Editing a minibinder against a plant class IV aminotransferase

The target was a class IV aminotransferase from Mesangiospermae, or possibly one domain of it: MSNCRYLVTNGVISQTSDVPPVASFLEAHPGAYTTSRTHGTAARVLFWERHLRRLVESARILAETKPEYLFGTENARISSYSASPSSWDSIVRPVVNDSLRNVLPVALEGRNVGEELAITSLVSGNVNIREENREKERIFHAFDVYLHIGVYVPPVFGTEGSSAHLAVVGPGRDTADAKFSQWVRKA

The starting design was a 67-residue minibinder: MFEEIDLEGKNKPDIDDDELIEEVILYLIKNGIIKEKEADAYAFREGDKIIILLSVDGKEYKVRVKL

Predicted structure:
Amino acid sequence: MSNCRYLVTNGVISQTSDVPPVASFLEAHPGAYTTSRTHGTAARVLFWERHLRRLVESARILAETKPEYLFGTENARISSYSASPSSWDSIVRPVVNDSLRNVLPVALEGRNVGEELAITSLVSGNVNIREENREKERIFHAFDVYLHIGVYVPPVFGTEGSSAHLAVVGPGRDTADAKFSQWVRKA
Amino acid sequence: MFEEIDLEGKNKPDIDDDELIEEVILYLIKNGIIKEKEADAYAFREGDKIIILLSVDGKEYKVRVKL
């Protein structure tokens, strides 16, 4: 029961029972990805808007500067693509949200008490691009959006007993570099 | 304000550092330590601990996590 996994491709839920673990899935698919989690007994996806923004930006950067990371290094003929951030958002966001909307009811029924969902969203180059559809408008159809859904048992935290709380209003935090890194998938 | 928090993992989830940051943020929200707002976070390892520097709603936190 707790091993239920789902794969969604461009809004369509895979009917196979052989959905691989997320690590194997990511190794098999080049692309930009982000991992999200539900909370509140799968009522919400934590930081969803931030995840969407990161996914869109990562896909845009890879398409522009490292297209081999979207299409796989074996596809050396793939040209870079350049489009505005808002164009990428308008393409990726609806597909991701539609995919999530379609899969959530099924995934929620498959989980056990105490489990949450782990959602991996991936934008990957479609290596089956037809040559007759390589115009600029068709470039936005050159990518597939995948969602991998698995069950997840969250970490349980406790405190280490009494610890010193240090309230420091220090010389400006050097956390200017304290951000989530860009998404870069290993080939 | 700079708050220091020490956390110990009671189980061993299969997650990476970015995922751990989110789970720590969720824990802090659930315990009323921080509000559910946009956060900036940076993690690095120090010995057997993961240090998360967290900024949310104008406040800064240093969370030391031992898994």

The site included a target loop bearing Pro155 and Phe157, a strand from Leu166 to Val168, and basic residues such as Arg37, Arg54 and Lys179. The binder approached it with a helix, strands and loops. All structures and binding changes were computed predictions, and none was checked by measurement. Each step edited the binder and was compared with the baseline, the best design up to then.

The first step put phenylalanine in place of strand residue Glu4 and tyrosine in place of helix residue Glu23. Glu4 had only grazed the target, whereas Glu23 had formed a salt bridge with its Arg37 and a hydrogen bond with its Tyr152. Predicted affinity fell sharply, and both edits were dropped. No reliable complex emerged. Losing the charge pair was a plausible cause, although the edits were not separated.

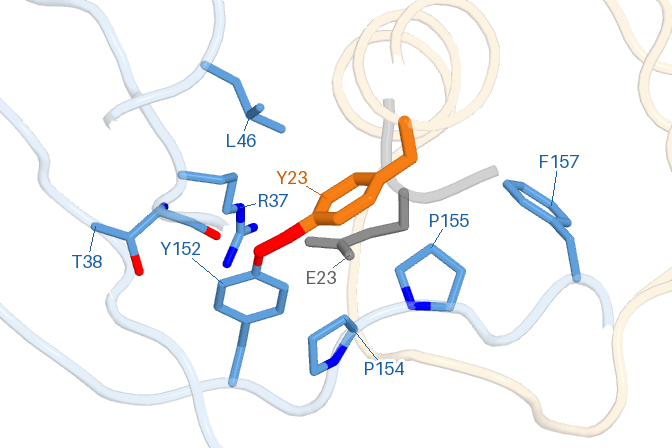
Tyrosine in place of Glu23 near target Arg37 and Tyr152, with the old side chain gray, the new one orange and target residues blue. Throughout, dashed lines are the polar contacts of just the one model drawn; the discussion ignores those that don't recur across predictions.

The second step put valine in place of Glu8, a strand residue whose backbone hydrogen-bonded to that of target Gly158. The calculation favored the edit, and Val8 entered the baseline. The bond survived while the binder shifted position. Valine suits strands, and removing an acid near target Glu160 may also have eased repulsion.

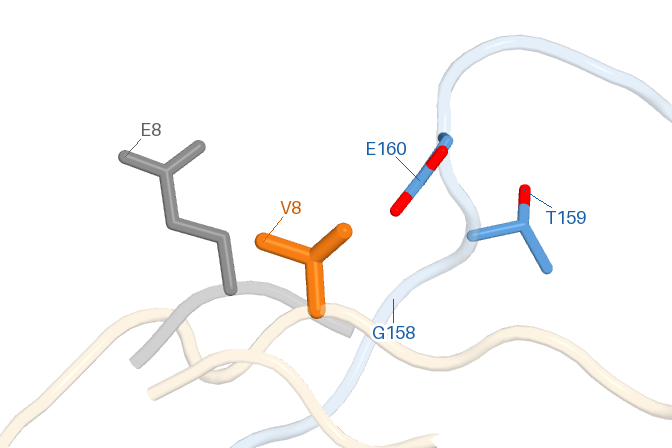
Valine in place of Glu8, beside target Gly158, Thr159 and Glu160.

Next came aspartate in place of Ile15, which had rested against target Tyr152 and Pro155 from the second strand. Predicted binding was much weaker, and isoleucine stayed. The variant could not be placed with confidence, probably because a charged group is costly to bury against nonpolar rings.

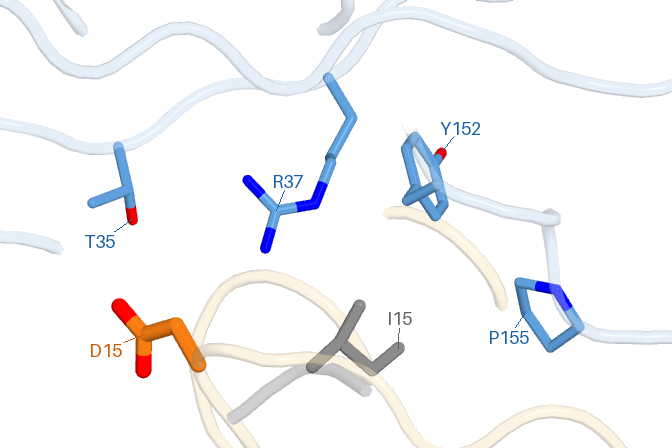
Aspartate in place of Ile15, near target Tyr152 and Pro155.

The fourth step combined threonine in place of Glu4, by then hydrogen-bonded to the backbone of target Gly170, with alanine in place of helix residue Ile21, which lay against target Trp183. The predicted effect was neutral, and neither was kept. Thr4 merely brushed the target and Ala21 made no lasting contact, suggesting that the old interactions contributed little.

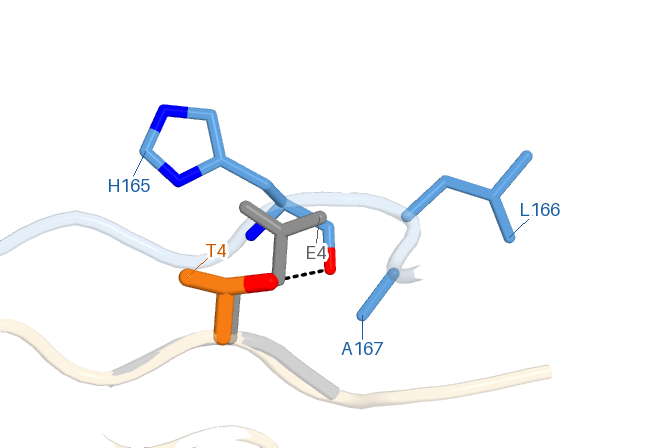
Threonine in place of Glu4, near target His165, Leu166 and Ala167.

The fifth step tried proline in place of Glu19, a helix residue salt-bridged to target Arg37. The calculation strongly disfavored it, and it was discarded. No dependable binding mode was found. Proline lacks a backbone hydrogen-bond donor and may have distorted this end of the helix.

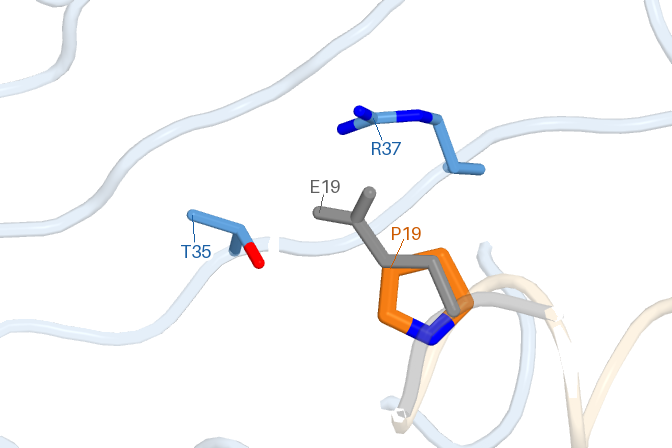
Proline in place of Glu19, near target Thr35 and Arg37.

Asparagine in place of Asp6 followed, at a strand position that skimmed target Gly158, Thr159 and His165. Predicted affinity was essentially unchanged, so the baseline stood. The binder moved, but Asn6 remained peripheral, where charge apparently mattered little.

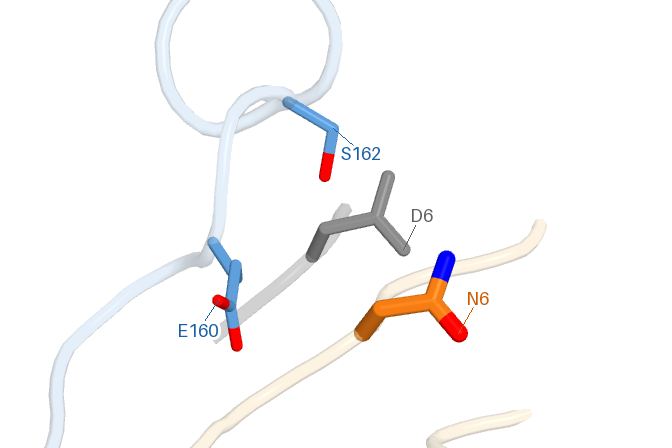
Asparagine in place of Asp6, near target Glu160 and Ser162.

The seventh step put valine in place of Pro13 and aspartate in place of Tyr42. These strand residues had leaned on target Pro155 and Phe180, respectively. Predicted binding was stronger, and both edits were carried forward. In a shifted complex, Val13 still met Pro155 and gained a backbone hydrogen bond with target Val168. Asp42 had no persistent partner, and binder Ile5 and Ile15 lost touch with target Leu166 and Tyr152. Valine supplies the backbone NH that proline lacks and may have improved strand pairing, but its contribution was not isolated.

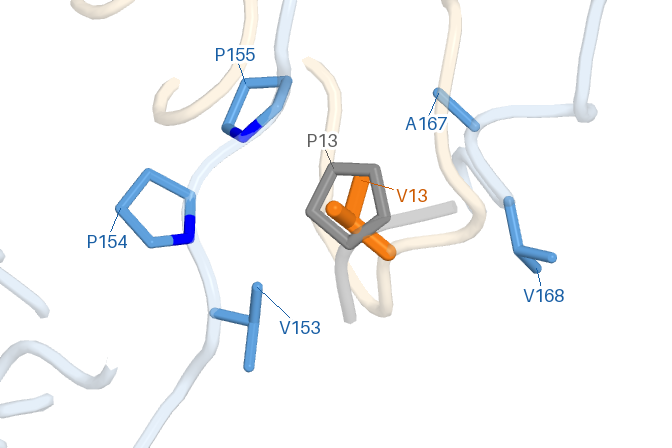
Valine in place of Pro13, near target Pro155, Ala167 and Val168.

The eighth step paired glutamine in place of Glu19 with aspartate in place of Glu38. Glu19 had hydrogen-bonded to target Thr35 and salt-bridged to Arg37, while Glu38, in a loop, had no regular contact. Predicted affinity rose, and both joined the baseline. Gln19 lay against Thr35, and Asp38 stayed clear. Binder Glu23 regained its bridge to Arg37, while binder Val13 and Asp14 reached target Val153 and Val169. A neutral residue at 19 may have freed the arginine for Glu23, though either edit could have been responsible.

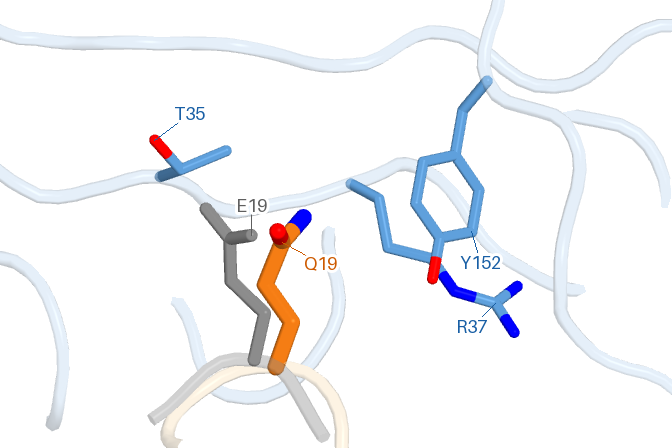
Glutamine in place of Glu19, near target Thr35, Arg37 and Tyr152.

The ninth step introduced tyrosine in place of loop residue Phe2 and alanine in place of strand residue Ser55, neither of which then engaged the target consistently. The calculation showed no preference, and both were set aside. The replacements also stayed off the interface, although binder Asp17 lost contact with target Gly172.

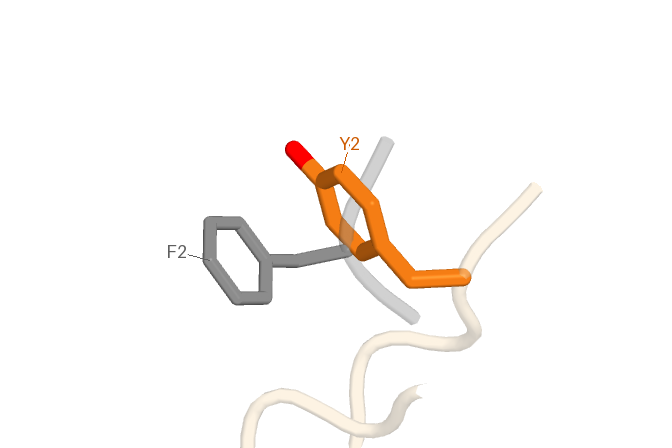
Tyrosine in place of binder Phe2, with no target residue close enough to draw.

The tenth step put tyrosine in place of Gly9, a strand residue lightly touching the target around Phe157 and Ala164, and valine in place of Asp16, a loop residue salt-bridged to target Lys179. The predicted effect was strongly negative, and neither was retained. Tyr9 met target Pro155 and Phe157, but the binder shifted and the bridge vanished. Binder Ile21 reached target Trp183, while binder Val13, Asp14 and Asp17 lost contacts. Crowding by the ring, the missing charge, or both could explain the result.

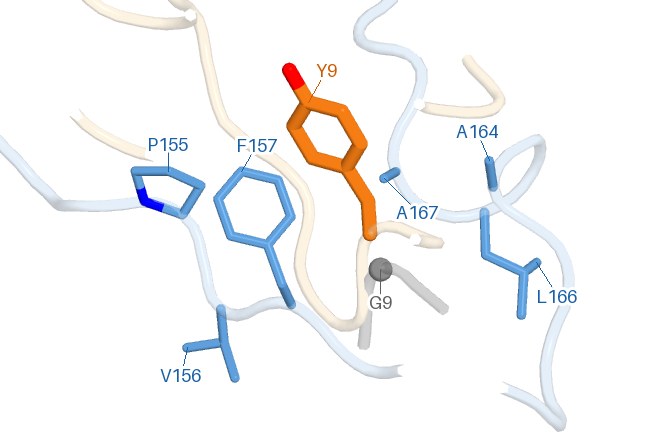
Tyrosine in place of Gly9, near target Pro155, Phe157 and Leu166.

Glutamate in place of Asp6 came next, where the old side chain had just reached target Gly158 and Thr159. Predicted binding held level, and aspartate remained. The longer acid made the same glancing contacts, again suggesting a tolerant position.

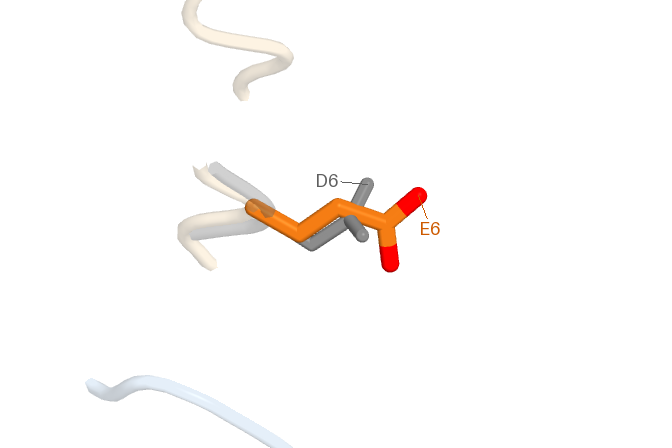
Glutamate in place of binder Asp6, with no target residue close enough to draw.

The twelfth step edited the helix with aspartate in place of Glu22 and lysine in place of Leu26. Glu22 had touched target Phe47 and hydrogen-bonded to His51, and Leu26 had nestled against target His39 and Leu46. Predicted affinity dropped steeply, and the pair was rejected. The calculation gave no trustworthy complex. Aspartate may have been too short to reach His51, and lysine brought charge to a largely nonpolar patch.

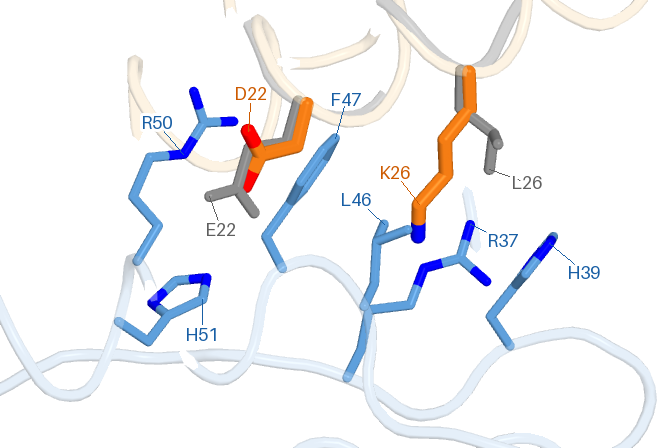
Aspartate in place of Glu22 and lysine in place of Leu26, near target His39, Leu46, Phe47 and His51.

The thirteenth step placed tyrosine at a strand position with no stable target contact, in place of Lys49. The predicted effect was negligible, and lysine was kept. Tyr49 likewise found no partner, and a new hydrogen bond between binder Leu67 and target His165 brought no evident benefit.

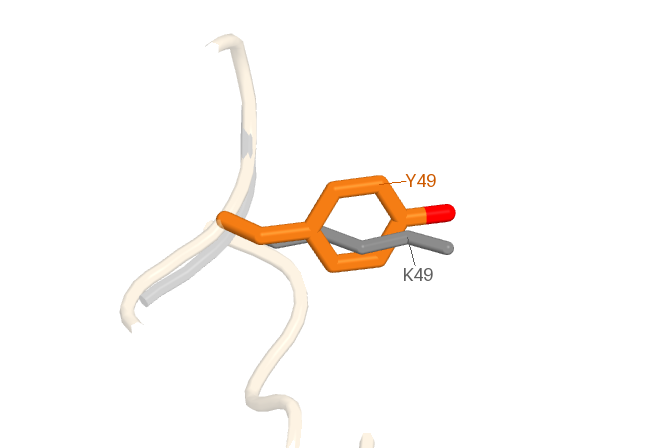
Tyrosine in place of binder Lys49, with no target residue close enough to draw.

The fourteenth step combined tyrosine in place of Val8 with alanine in place of Asp16. Val8 had bonded through its backbone to target Gly158 and sat against Glu160 and Ser163, while Asp16 had paired with target Lys179. The combination was heavily disfavored by the calculation and went no further. Its position on the target was uncertain. Tyrosine may have been too bulky, and the Lys179 bridge was again removed, so neither edit could be blamed alone.

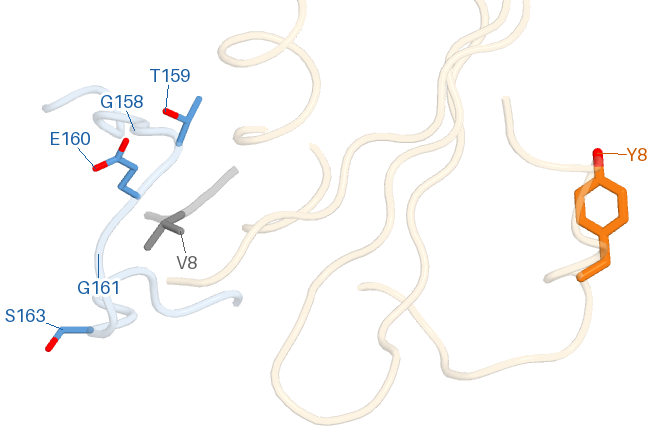
Tyrosine in place of Val8, near target Gly158, Glu160 and Ser163.

Histidine in place of Asp17 altered the start of the helix, where aspartate had met target Gly172 and Arg173 and hydrogen-bonded to the arginine's backbone. Predicted binding was weaker, so aspartate stayed. His17 touched both residues and target Val168 but lacked the bond. Binder Gln19 gained contacts, while binder Val13 and Glu23 lost some. An acid probably suited this basic neighborhood better.

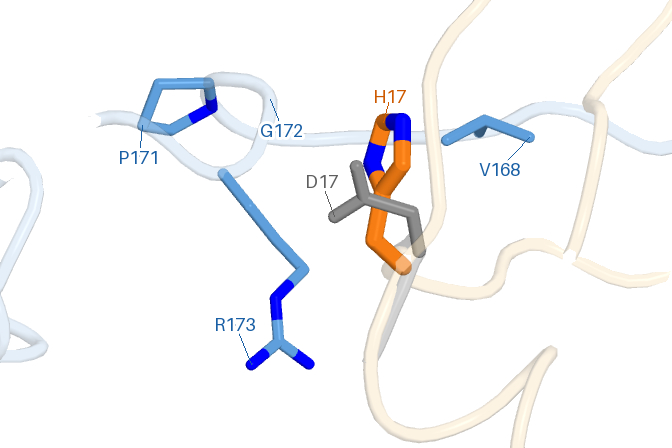
Histidine in place of Asp17, near target Val168, Gly172 and Arg173.

The sixteenth step tried tryptophan in place of Tyr27, a helix residue lying against target Phe157. Predicted affinity barely moved, and the edit was not adopted. Trp27 kept that contact and extended to target Thr159, suggesting that the smaller ring already sufficed.

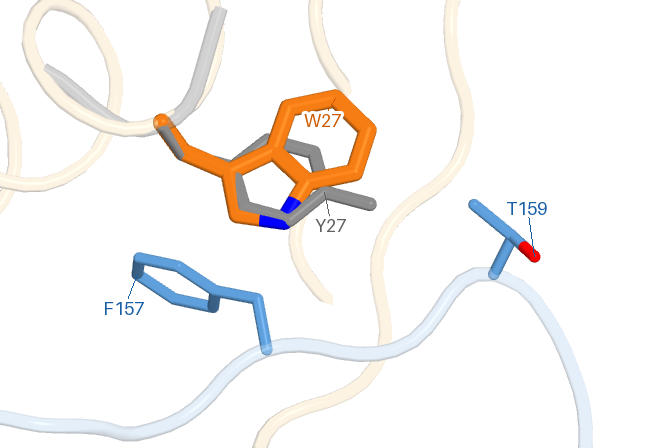
Tryptophan in place of Tyr27, beside target Phe157 and Thr159.

The seventeenth step put phenylalanine in place of both Leu7, on a strand against target Phe157, and Leu26, on the helix against target His39 and Leu46. The predicted effect was negative, and the leucines remained. The rings kept those contacts and added target Thr159 and Phe47, respectively, and binder Ile29 also reached Phe47. However, binder Asp16 lost its bridge to target Lys179. The extra bulk may have strained the fit elsewhere.

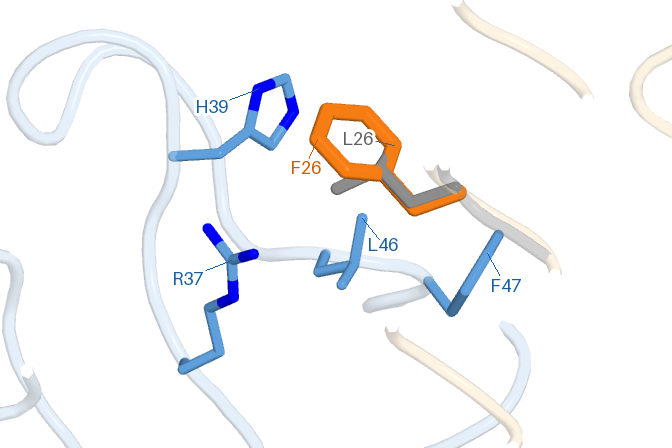
Phenylalanine in place of Leu26, near target His39, Leu46 and Phe47.

The eighteenth step put glutamate in place of Asp17, the helix residue beside target Gly172 and Arg173. Predicted binding was about the same, and the baseline was retained. Glu17 preserved those contacts and the hydrogen bond to the Arg173 backbone, implying that the acidic group mattered more than its reach.

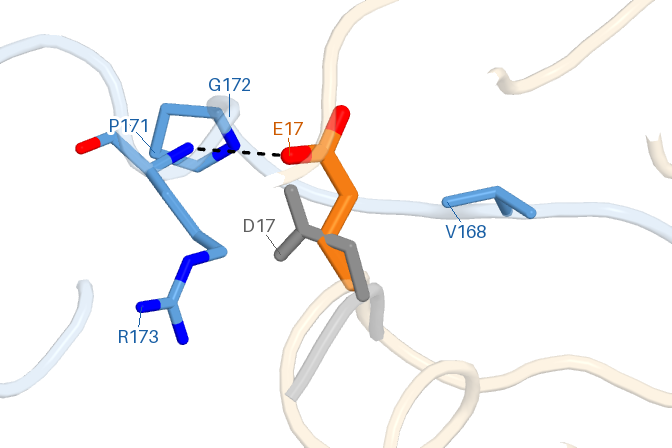
Glutamate in place of Asp17, near target Gly172 and Arg173.

The best design overall came from the eighth step and carried Val8, Val13, Gln19, Asp38 and Asp42. Its modelled interface was confident, and its predicted binding was much stronger than at the start. Its sequence was: MFEEIDLVGKNKVDIDDDQLIEEVILYLIKNGIIKEKDADADAFREGDKIIILLSVDGKEYKVRVKL

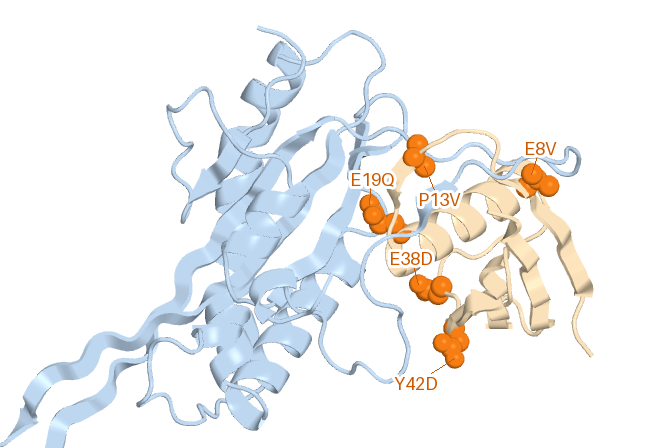
The final complex, with the target pale blue, the binder pale orange and side chains that differ from the start as orange spheres.

For this target, the predictions favored backbone pairing supported by moderately sized nonpolar side chains. Binder Val8, Lys10 and Asn11 hydrogen-bonded along the loop from Pro154 to Glu160, while binder Val13 and Ile15 covered Pro155 and paired with the backbone at Ala167 and Val169. Binder Leu7, Leu20, Val24 and Tyr27 surrounded target Phe157, and binder Leu26 suited target His39 and Leu46.

Around these contacts, the predictions favored acids at binder positions 16, 17, 18, 22 and 23, facing target Lys179, Arg173, Arg54, His51 and Arg37, with neutral glutamine at 19. They argued against aspartate at 15, histidine at 17 and proline at 19. Less certainly, because the edits came in pairs, they also argued against larger rings at 7, 8, 9, 23 and 26, lysine at 26, a shorter acid at 22 and loss of the acid at 16. Additional contacts alone did not ensure stronger predicted binding, and the edits at peripheral positions 2, 6, 49 and 55 made little difference.